# Substitutions in a Minibinder Against a DUF3630 Family Protein

The target is a DUF3630 family protein.

Target sequence: MHFGLERYQLAPCSVVLSLSEFDFDRFPQWGEVLLAQLPATLIEAQLDGDLHSWLIDFEDCRLLLKAEHYSEAVWLEPIDPVQSQAVMDYLAQLFERGFHLVV

Starting binder sequence: NELEEFLDEYEDYVRKVIGSAIRQMREVLDELSDLDGEVRRELARRAFKRIIDTAEEKIEMGFFIQFDRHEKRVRERNQ

The two are predicted to dock like this:
């Protein structure tokens, strides 16, 4: 599975990922592998019907990794955009270069 | 035209998001079936608010994502 950068927007601050294939029901499997390879720590996982929302810790920043069923979108957003700007810039560059997941 | 195509697609998306939100609200009522009166109404109100707040997030974020995807498709079509 291959992740890229679909869009990096500053307001609302988000890194939208492109995926070679999207499967909402398999997000927990991909998400765990993605977190292991960043690396990031999973703090809390929620599923609100058709939106996965995972609170993670990456480089001492709290972020939300989200997957939305109907738009088939995956994105990262920061809890504190001001404090997390450098981390979000780094993540945008990382995914822009291409990120291969071993699943 | 191309913007009308986008609005049709976005309308379909919004209808799915709202439909899902209403289904979730009905599930909340089932979960609260053993309660009644003011307690049931207050718990339902809080849960419905959370469901609506999530739906608003999806609609807003979905607009930016889907509009960008539509614009990309239009550019590729006109190449």
């Amino acid at each position: 599975m291959h992740f890229g950068l679909e869009r990096y927007q500053l307001a609302p601050c988000s890194v939208v990922l492109s995926l070679s294939e999207f499967d909402f029901d398999r997000f927990p499997q991909w998400g765990e592998v993605l977190l292991a390879q960043l690396p990031a720590t999973l703090i809390e996982a929620q599923l609100d019907g058709d939106l996965h929302s995972w609170l993670i810790d990456f480089e001492d920043c709290r972020l939300l990794l989200k997957a939305e069923h109907y738009s088939e979108a995956v994105w990262l957003e920061p809890i504190d955009p001001v404090q997390s700007q450098a981390v979000m810039d780094y993540l945008a560059q990382l995914f822009e270069r291409g990120f291969h997941l071993v699943v | 035209n191309e913007l009308e195509e986008f609005l049709d697609e976005y309308e379909d998306y919004v209808r799915k998001v709202i439909g899902s939100a209403i289904r979730q609200m009905r599930e909340v009522l089932d979960e609260l079936s053993d309660l009644d009166g003011e307690v049931r109404r207050e718990l339902a109100r809080r849960a419905f608010k959370r469901i609506i707040d999530t739906a608003e997030e999806k609609i807003e974020m979905g607009f930016f994502i889907q509009f960008d995807r539509h614009e990309k498709r239009v550019r590729e079509r006109n190449q």

All structures and binding effects described here are computed by a model rather than measured.

## E57->R and R77->K

Under E57->R and R77->K, the interface is predicted to become neither stronger nor weaker, so the starting design remains the incumbent, the best so far. On the binder's second helix, E57 forms a salt bridge with target K66 but lies near the like-charged target E77. R57 keeps no steady contact, and binder position 77 has none before or after. A new salt bridge from binder K58 to target D48 may offset the loss.

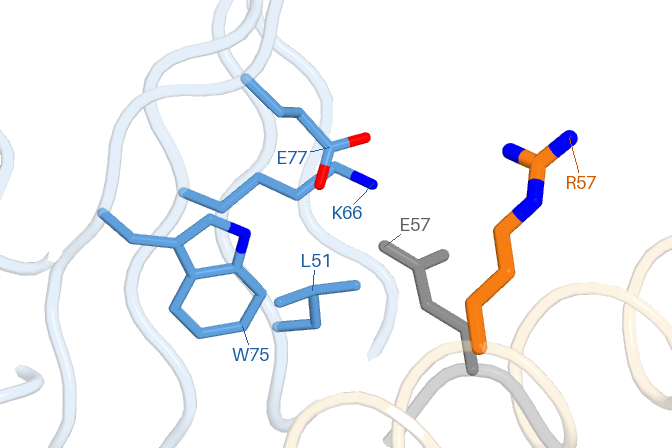
E57->R with target L51, K66, W75 and E77, showing the old side chain in gray, the new in orange and target residues in blue. Dashes in these pictures mark polar contacts in a single prediction; some don't hold up in repeat predictions, and the text doesn't count them.

## S20->K and I65->M

In the presence of S20->K and I65->M, predicted binding appears greatly diminished, and the mutant is discarded. S20, on the first helix, hydrogen-bonds to target D50 and touches Y70; I65, on the second, nestles against target V16, A73 and W75. Longer, more flexible side chains may fit these sites poorly, but the mutant cannot be placed reliably and neither substitution can be singled out.

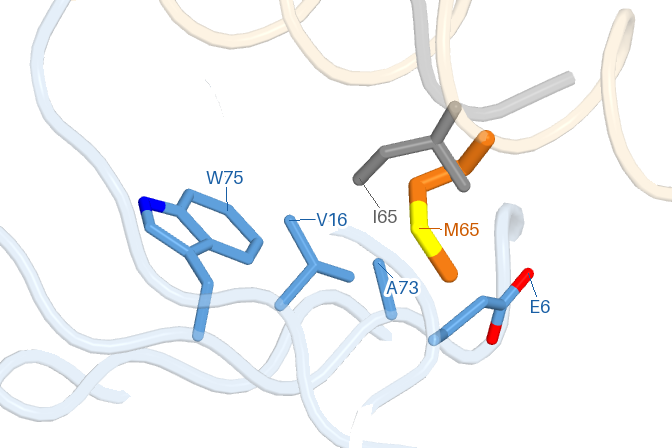
I65->M with target E6, V16, A73 and W75.

## F64->I

With the incumbent as the baseline, F64->I raises predicted affinity, and this mutant becomes the new incumbent. On the second helix, F64 rests against target P12 alone, whereas I64 also reaches R7 and Q9. The compact, branched side chain probably fits this surface better than a flat ring. Binder T54 also gains a hydrogen bond to target D48.

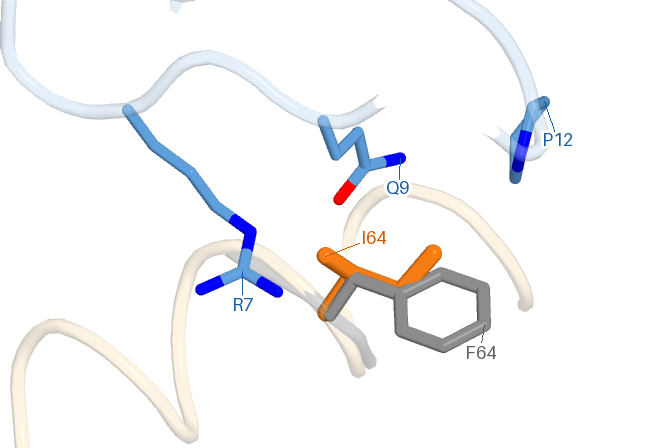
F64->I with target R7, Q9 and P12.

## T54->S and E57->R

T54->S and E57->R leave a binder predicted to be about equally good, and the incumbent stays. T54, on the second helix, gives up its hydrogen bond to target D48, and serine only grazes D48 and L51. R57 turns the salt bridge with target K66 into a meeting of like charges. Binder K58 gains a salt bridge, this time with target D50, which may again compensate.

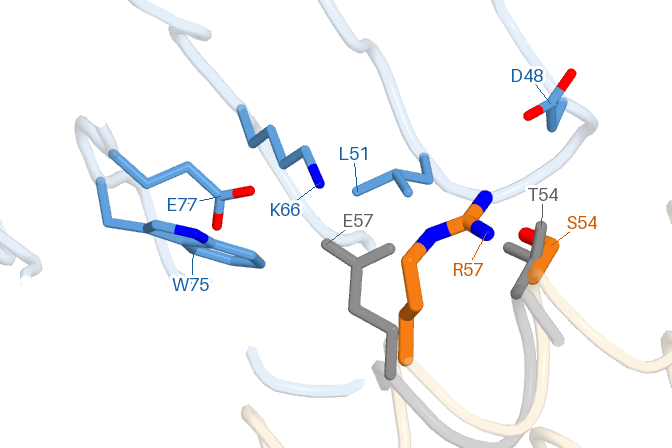
E57->R and T54->S with target D48, L51, K66, W75 and E77.

## S20->Y and Q66->N

With S20->Y and Q66->N in place, the modelled binder appears to underperform the incumbent by a wide margin. Y20 leans on target D50 but loses serine's hydrogen bond to it and the contact with target Y70, while binder K58 parts from target E68. New hydrogen bonds, from second-helix N66 to target S71 and from binder Q24 to target D48, do not rescue the mutant. The bulky ring may disturb the fit, although it is not tested alone.

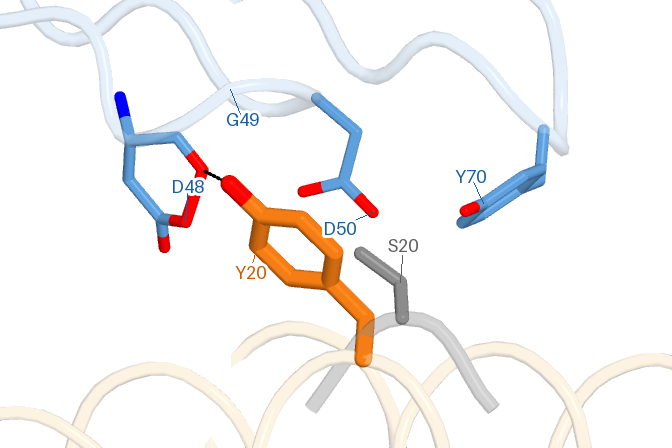
S20->Y with target D48, G49, D50 and Y70.

## T54->M and E57->F

Under T54->M and E57->F, the interface is expected to become far weaker. The hydrophobic replacements cannot reproduce T54's hydrogen bond to target D48 or E57's salt bridge to target K66. Since the serine and arginine mutant loses both at little cost, greasy bulk beside charged groups is a likelier problem. No dependable bound structure emerges to confirm this.

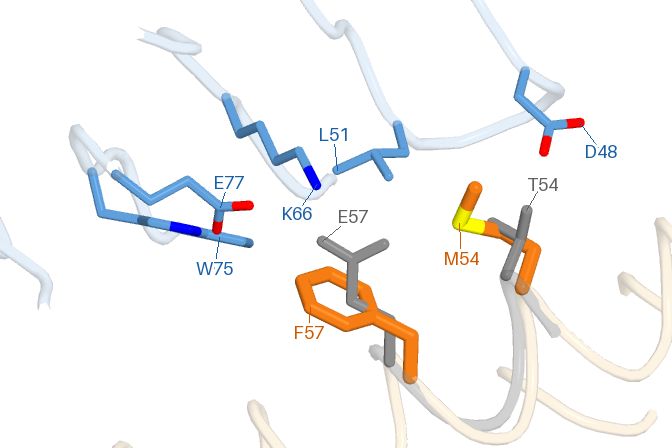
E57->F and T54->M with target D48, L51, K66, W75 and E77.

## K58->N and I65->F

In the presence of K58->N and I65->F, computed binding appears sharply diminished, and the binder's placement becomes uncertain. On the second helix, K58 lies along target L51 and E68, which the shorter asparagine may not reach. Phenylalanine may crowd the patch of target V16, A73 and W75 that I65 occupies. Either substitution could be responsible.

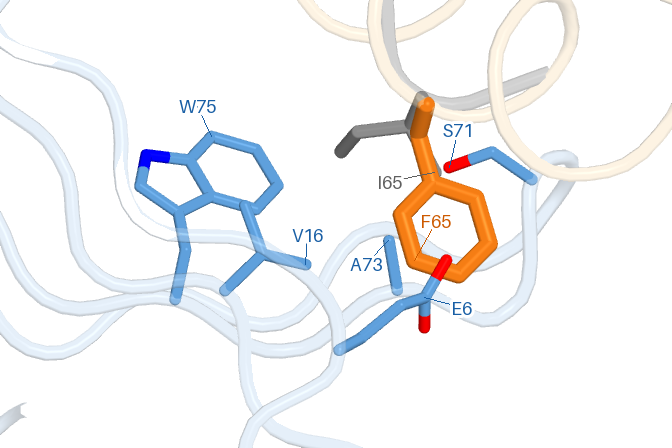
I65->F, laid onto the earlier design's pose, with target E6, V16, S71, A73 and W75.

## T54->R and K58->Y

Relative to the incumbent, T54->R and K58->Y lower predicted affinity. R54 replaces the hydrogen bond to target D48 with a salt bridge. Y58 retains target L51 but exchanges E68 for W75. These contacts look reasonable and do not clearly explain the decline; large side chains a helical turn apart may be hard to accommodate together.

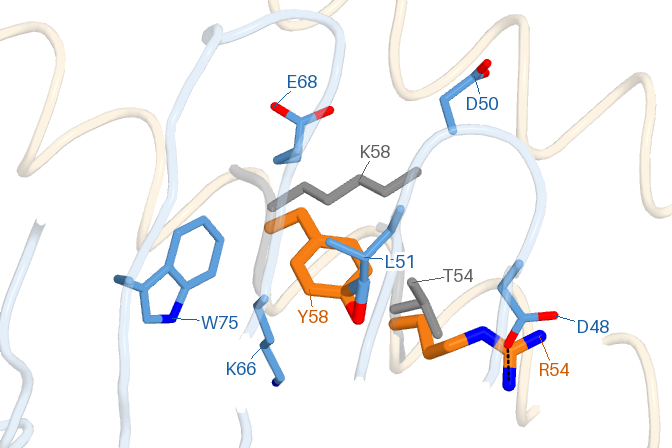
K58->Y and T54->R with target D48, D50, L51, K66, E68 and W75.

## E27->Q

E27->Q leaves the binder about as good as before in the prediction, and is not retained. This first-helix position makes no lasting contact with the target as either glutamate or glutamine, which probably explains why removing its charge matters so little.

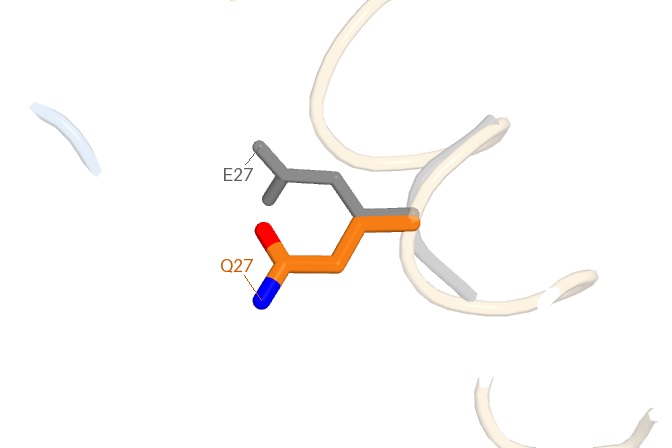
E27->Q, with no target residue close enough to be drawn.

## K16->S and Q66->M

With K16->S and Q66->M in place, the binder is predicted to roughly match the incumbent, which stays. On the first helix, S16 touches target Y70 just as K16 does, suggesting that lysine's length and charge are dispensable. M66 gives up only a glancing contact with target S71. The hydrogen bond from binder T54 to target D48 disappears without evident cost.

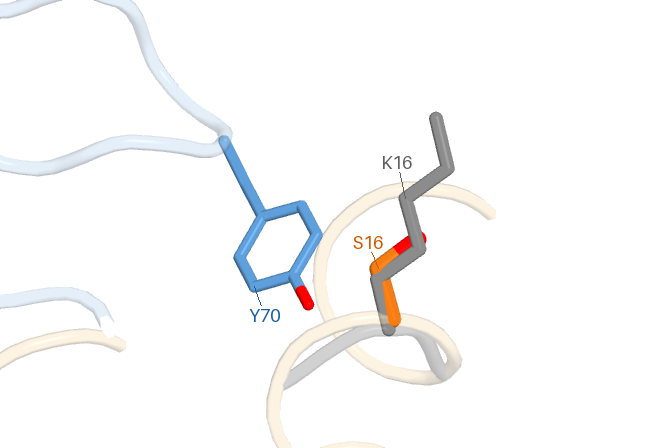
K16->S with target Y70.

## Y13->F

Under Y13->F, the modelled interface becomes neither appreciably stronger nor weaker, and tyrosine is kept. On the first helix, Y13 hydrogen-bonds to target E68 and lies against E68, Y70 and S71. Phenylalanine, lacking the hydroxyl, loses E68 but keeps Y70 and S71. The hydrogen bond seems to add little, perhaps because water satisfies these polar groups about as well.

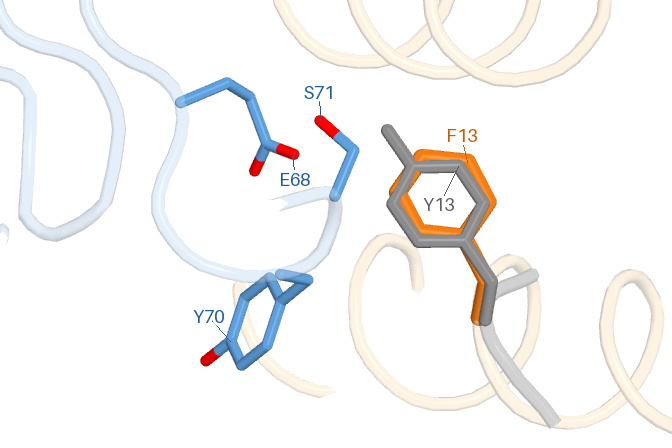
Y13->F with target E68, Y70 and S71.

## R69->H

In the presence of R69->H, predicted binding appears severely diminished. From the second helix, R69 forms a salt bridge with target E6 and hydrogen-bonds to the backbone of target S71 and E72. Histidine is shorter and mostly uncharged, so it probably cannot span this network. The model finds no convincing way to dock the mutant.

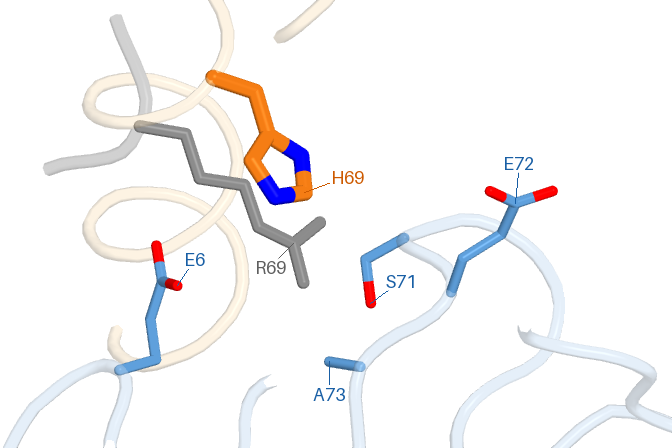
R69->H with target E6, S71, E72 and A73.

## S20->D

Measured against the incumbent in the model, S20->D lowers affinity. Serine's hydrogen bond to target D50 gives way to a pair of neighboring negative charges, a likely source of repulsion. D20 keeps contact with target Y70 and even hydrogen-bonds to it, apparently without making up the difference. Binder T54 also loses its bond to target D48.

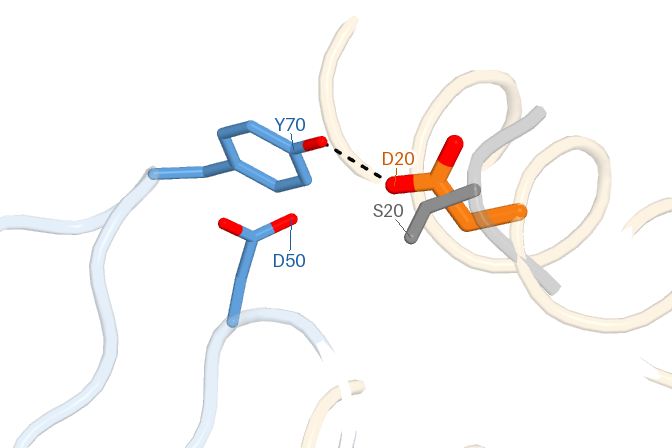
S20->D with target D50 and Y70.

## M61->A

M61->A leaves a binder predicted to be much weaker. On the second helix, M61 lies against the ring of target W75. Alanine still touches it, but a methyl group offers far less hydrophobic surface and probably leaves a gap. The effect seems to spread, as binder I64 loses target R7 and binder T54 loses its hydrogen bond to target D48.

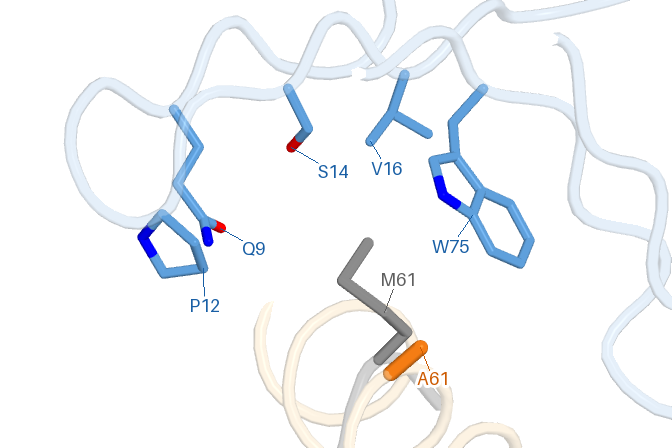
M61->A with target Q9, P12, S14, V16 and W75.

## K16->L and V17->E

With K16->L and V17->E in place, the binder is expected to underperform the incumbent. L16 preserves the contact with target Y70. Next to it, V17 only brushes Y70; E17 meets it more fully but brings a negative charge near target E68. Binder Y13 loses hold of E68, and binder T54 its bond to target D48. Repulsion is a plausible cause, though leucine's share is not isolated.

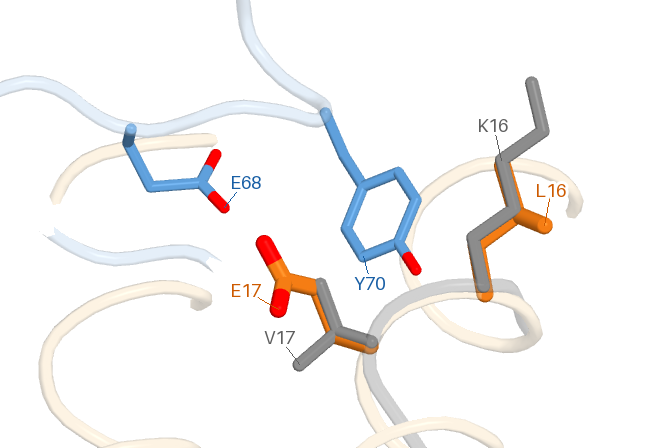
V17->E and K16->L with target E68 and Y70.

## R69->Y

Under R69->Y, the predicted interface becomes far weaker, with no trustworthy bound arrangement. Tyrosine is large and can donate a hydrogen bond, but it has no positive charge for target E6 and is ill suited to bridge the backbone of target S71 and E72. As with histidine, a polar ring seems a poor stand-in for arginine.

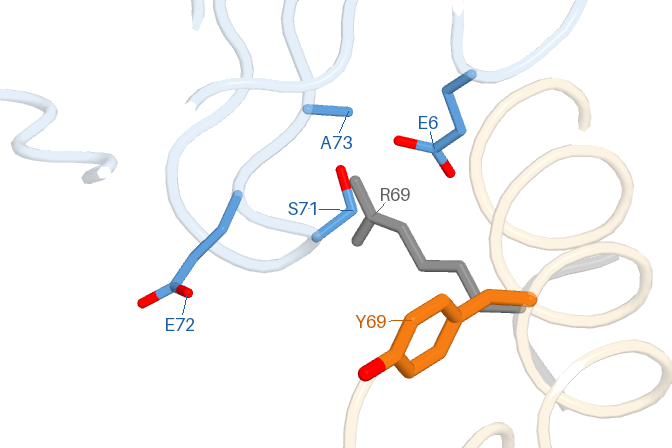
R69->Y, laid onto the earlier design's pose, with target E6, S71, E72 and A73.

## R23->K

In the presence of R23->K, computed binding appears essentially unaffected, and arginine stays. This first-helix residue hydrogen-bonds to target Y70 in the starting design but only skims it in the incumbent, so little seems to be lost when lysine makes no steady contact. The bond from binder T54 to target D48 again lapses without apparent penalty.

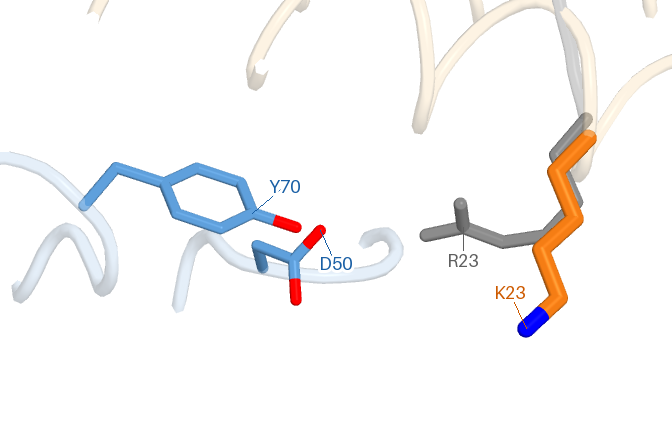
R23->K with target D50 and Y70.

## S20->G and R69->S

With the incumbent as the baseline, S20->G and R69->S steeply lower predicted affinity, and the mutant has no well-defined position on the target. Glycine lacks the hydroxyl that engages target D50 and tends to loosen helices. Serine is too short to reproduce arginine's links to target E6, S71 and E72. The other mutants at position 69 suggest that losing arginine could suffice, but glycine's contribution is unknown.

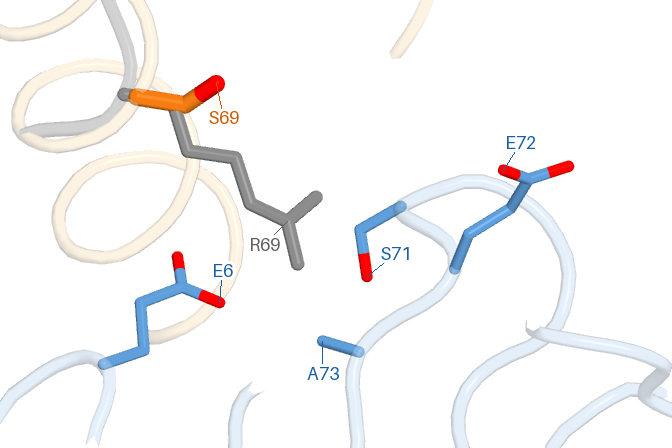
R69->S, laid onto the earlier design's pose, with target E6, S71, E72 and A73.

## D53->N and K58->M

D53->N and K58->M leave a binder predicted to be much stronger, and the mutant becomes the incumbent. M58 keeps lysine's contacts with target L51 and E68 and adds D50 and Y70. Binder T54 trades its hydrogen bond to target D48 for contact with L51, while binder I64 loses target Q9.

Methionine may suit this site because it offers lysine's flexible reach without a charge to bury, a combination asparagine and tyrosine lack. Position 53, on the same helix, has no steady contact before or after, yet removing its negative charge near an acidic target could also help. The two effects cannot be separated.

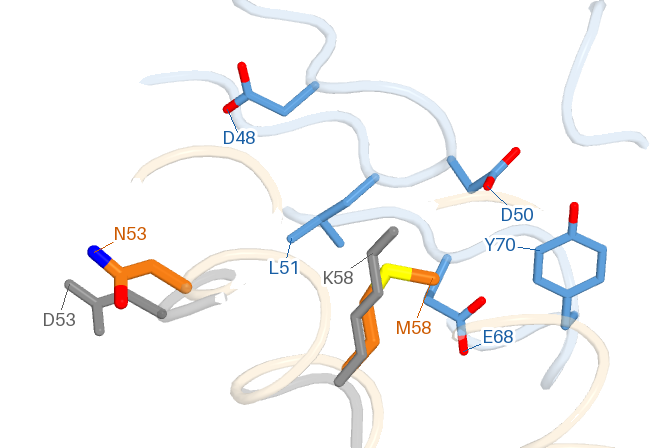
K58->M and D53->N with target D48, D50, L51, E68 and Y70.

## What the target wants from a binder

The best design carries F64->I, D53->N and K58->M, and is predicted to bind far better than the starting design.

Final binder sequence: NELEEFLDEYEDYVRKVIGSAIRQMREVLDELSDLDGEVRRELARRAFKRIINTAEEMIEMGFIIQFDRHEKRVRERNQ

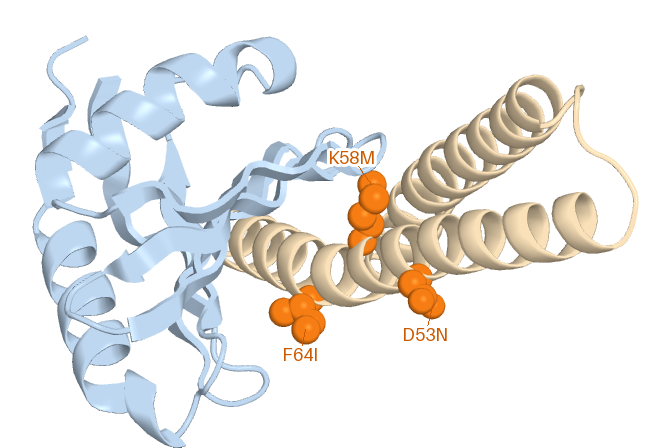
The final complex, with the target in pale blue, the binder in pale orange and the side chains that differ from the start as orange spheres.

The predictions favor a hydrophobic stripe along the binder's second helix: M61 against target W75, I64 against target R7 and P12, and I65 against target V16, A73 and W75. M58 extends it toward target L51 and Y70. The evidence is direct for positions 61 and 64, but comes only from paired substitutions for 58 and 65.

Beside this stripe, the predictions strongly favor arginine at binder position 69, reaching target E6 and the backbone at S71. Binder D68 pairs with target R7, and binder K72 bonds to the backbone of target E6, though neither is tested. On the first helix, the favored arrangement is a small hydrogen-bonding serine at 20, facing target D50, with an aromatic ring at 13 against target Y70 and S71. Binder positions 16, 23 and 27, the hydroxyl of Y13 and the salt bridge of E57 appear more negotiable.

The predictions disfavor replacing R69, truncating M61 and placing acidic side chains beside target D50 or, less certainly, E68. Added bulk at binder positions 20, 54 and 65 also warrants caution, although it is only ever tried alongside another substitution.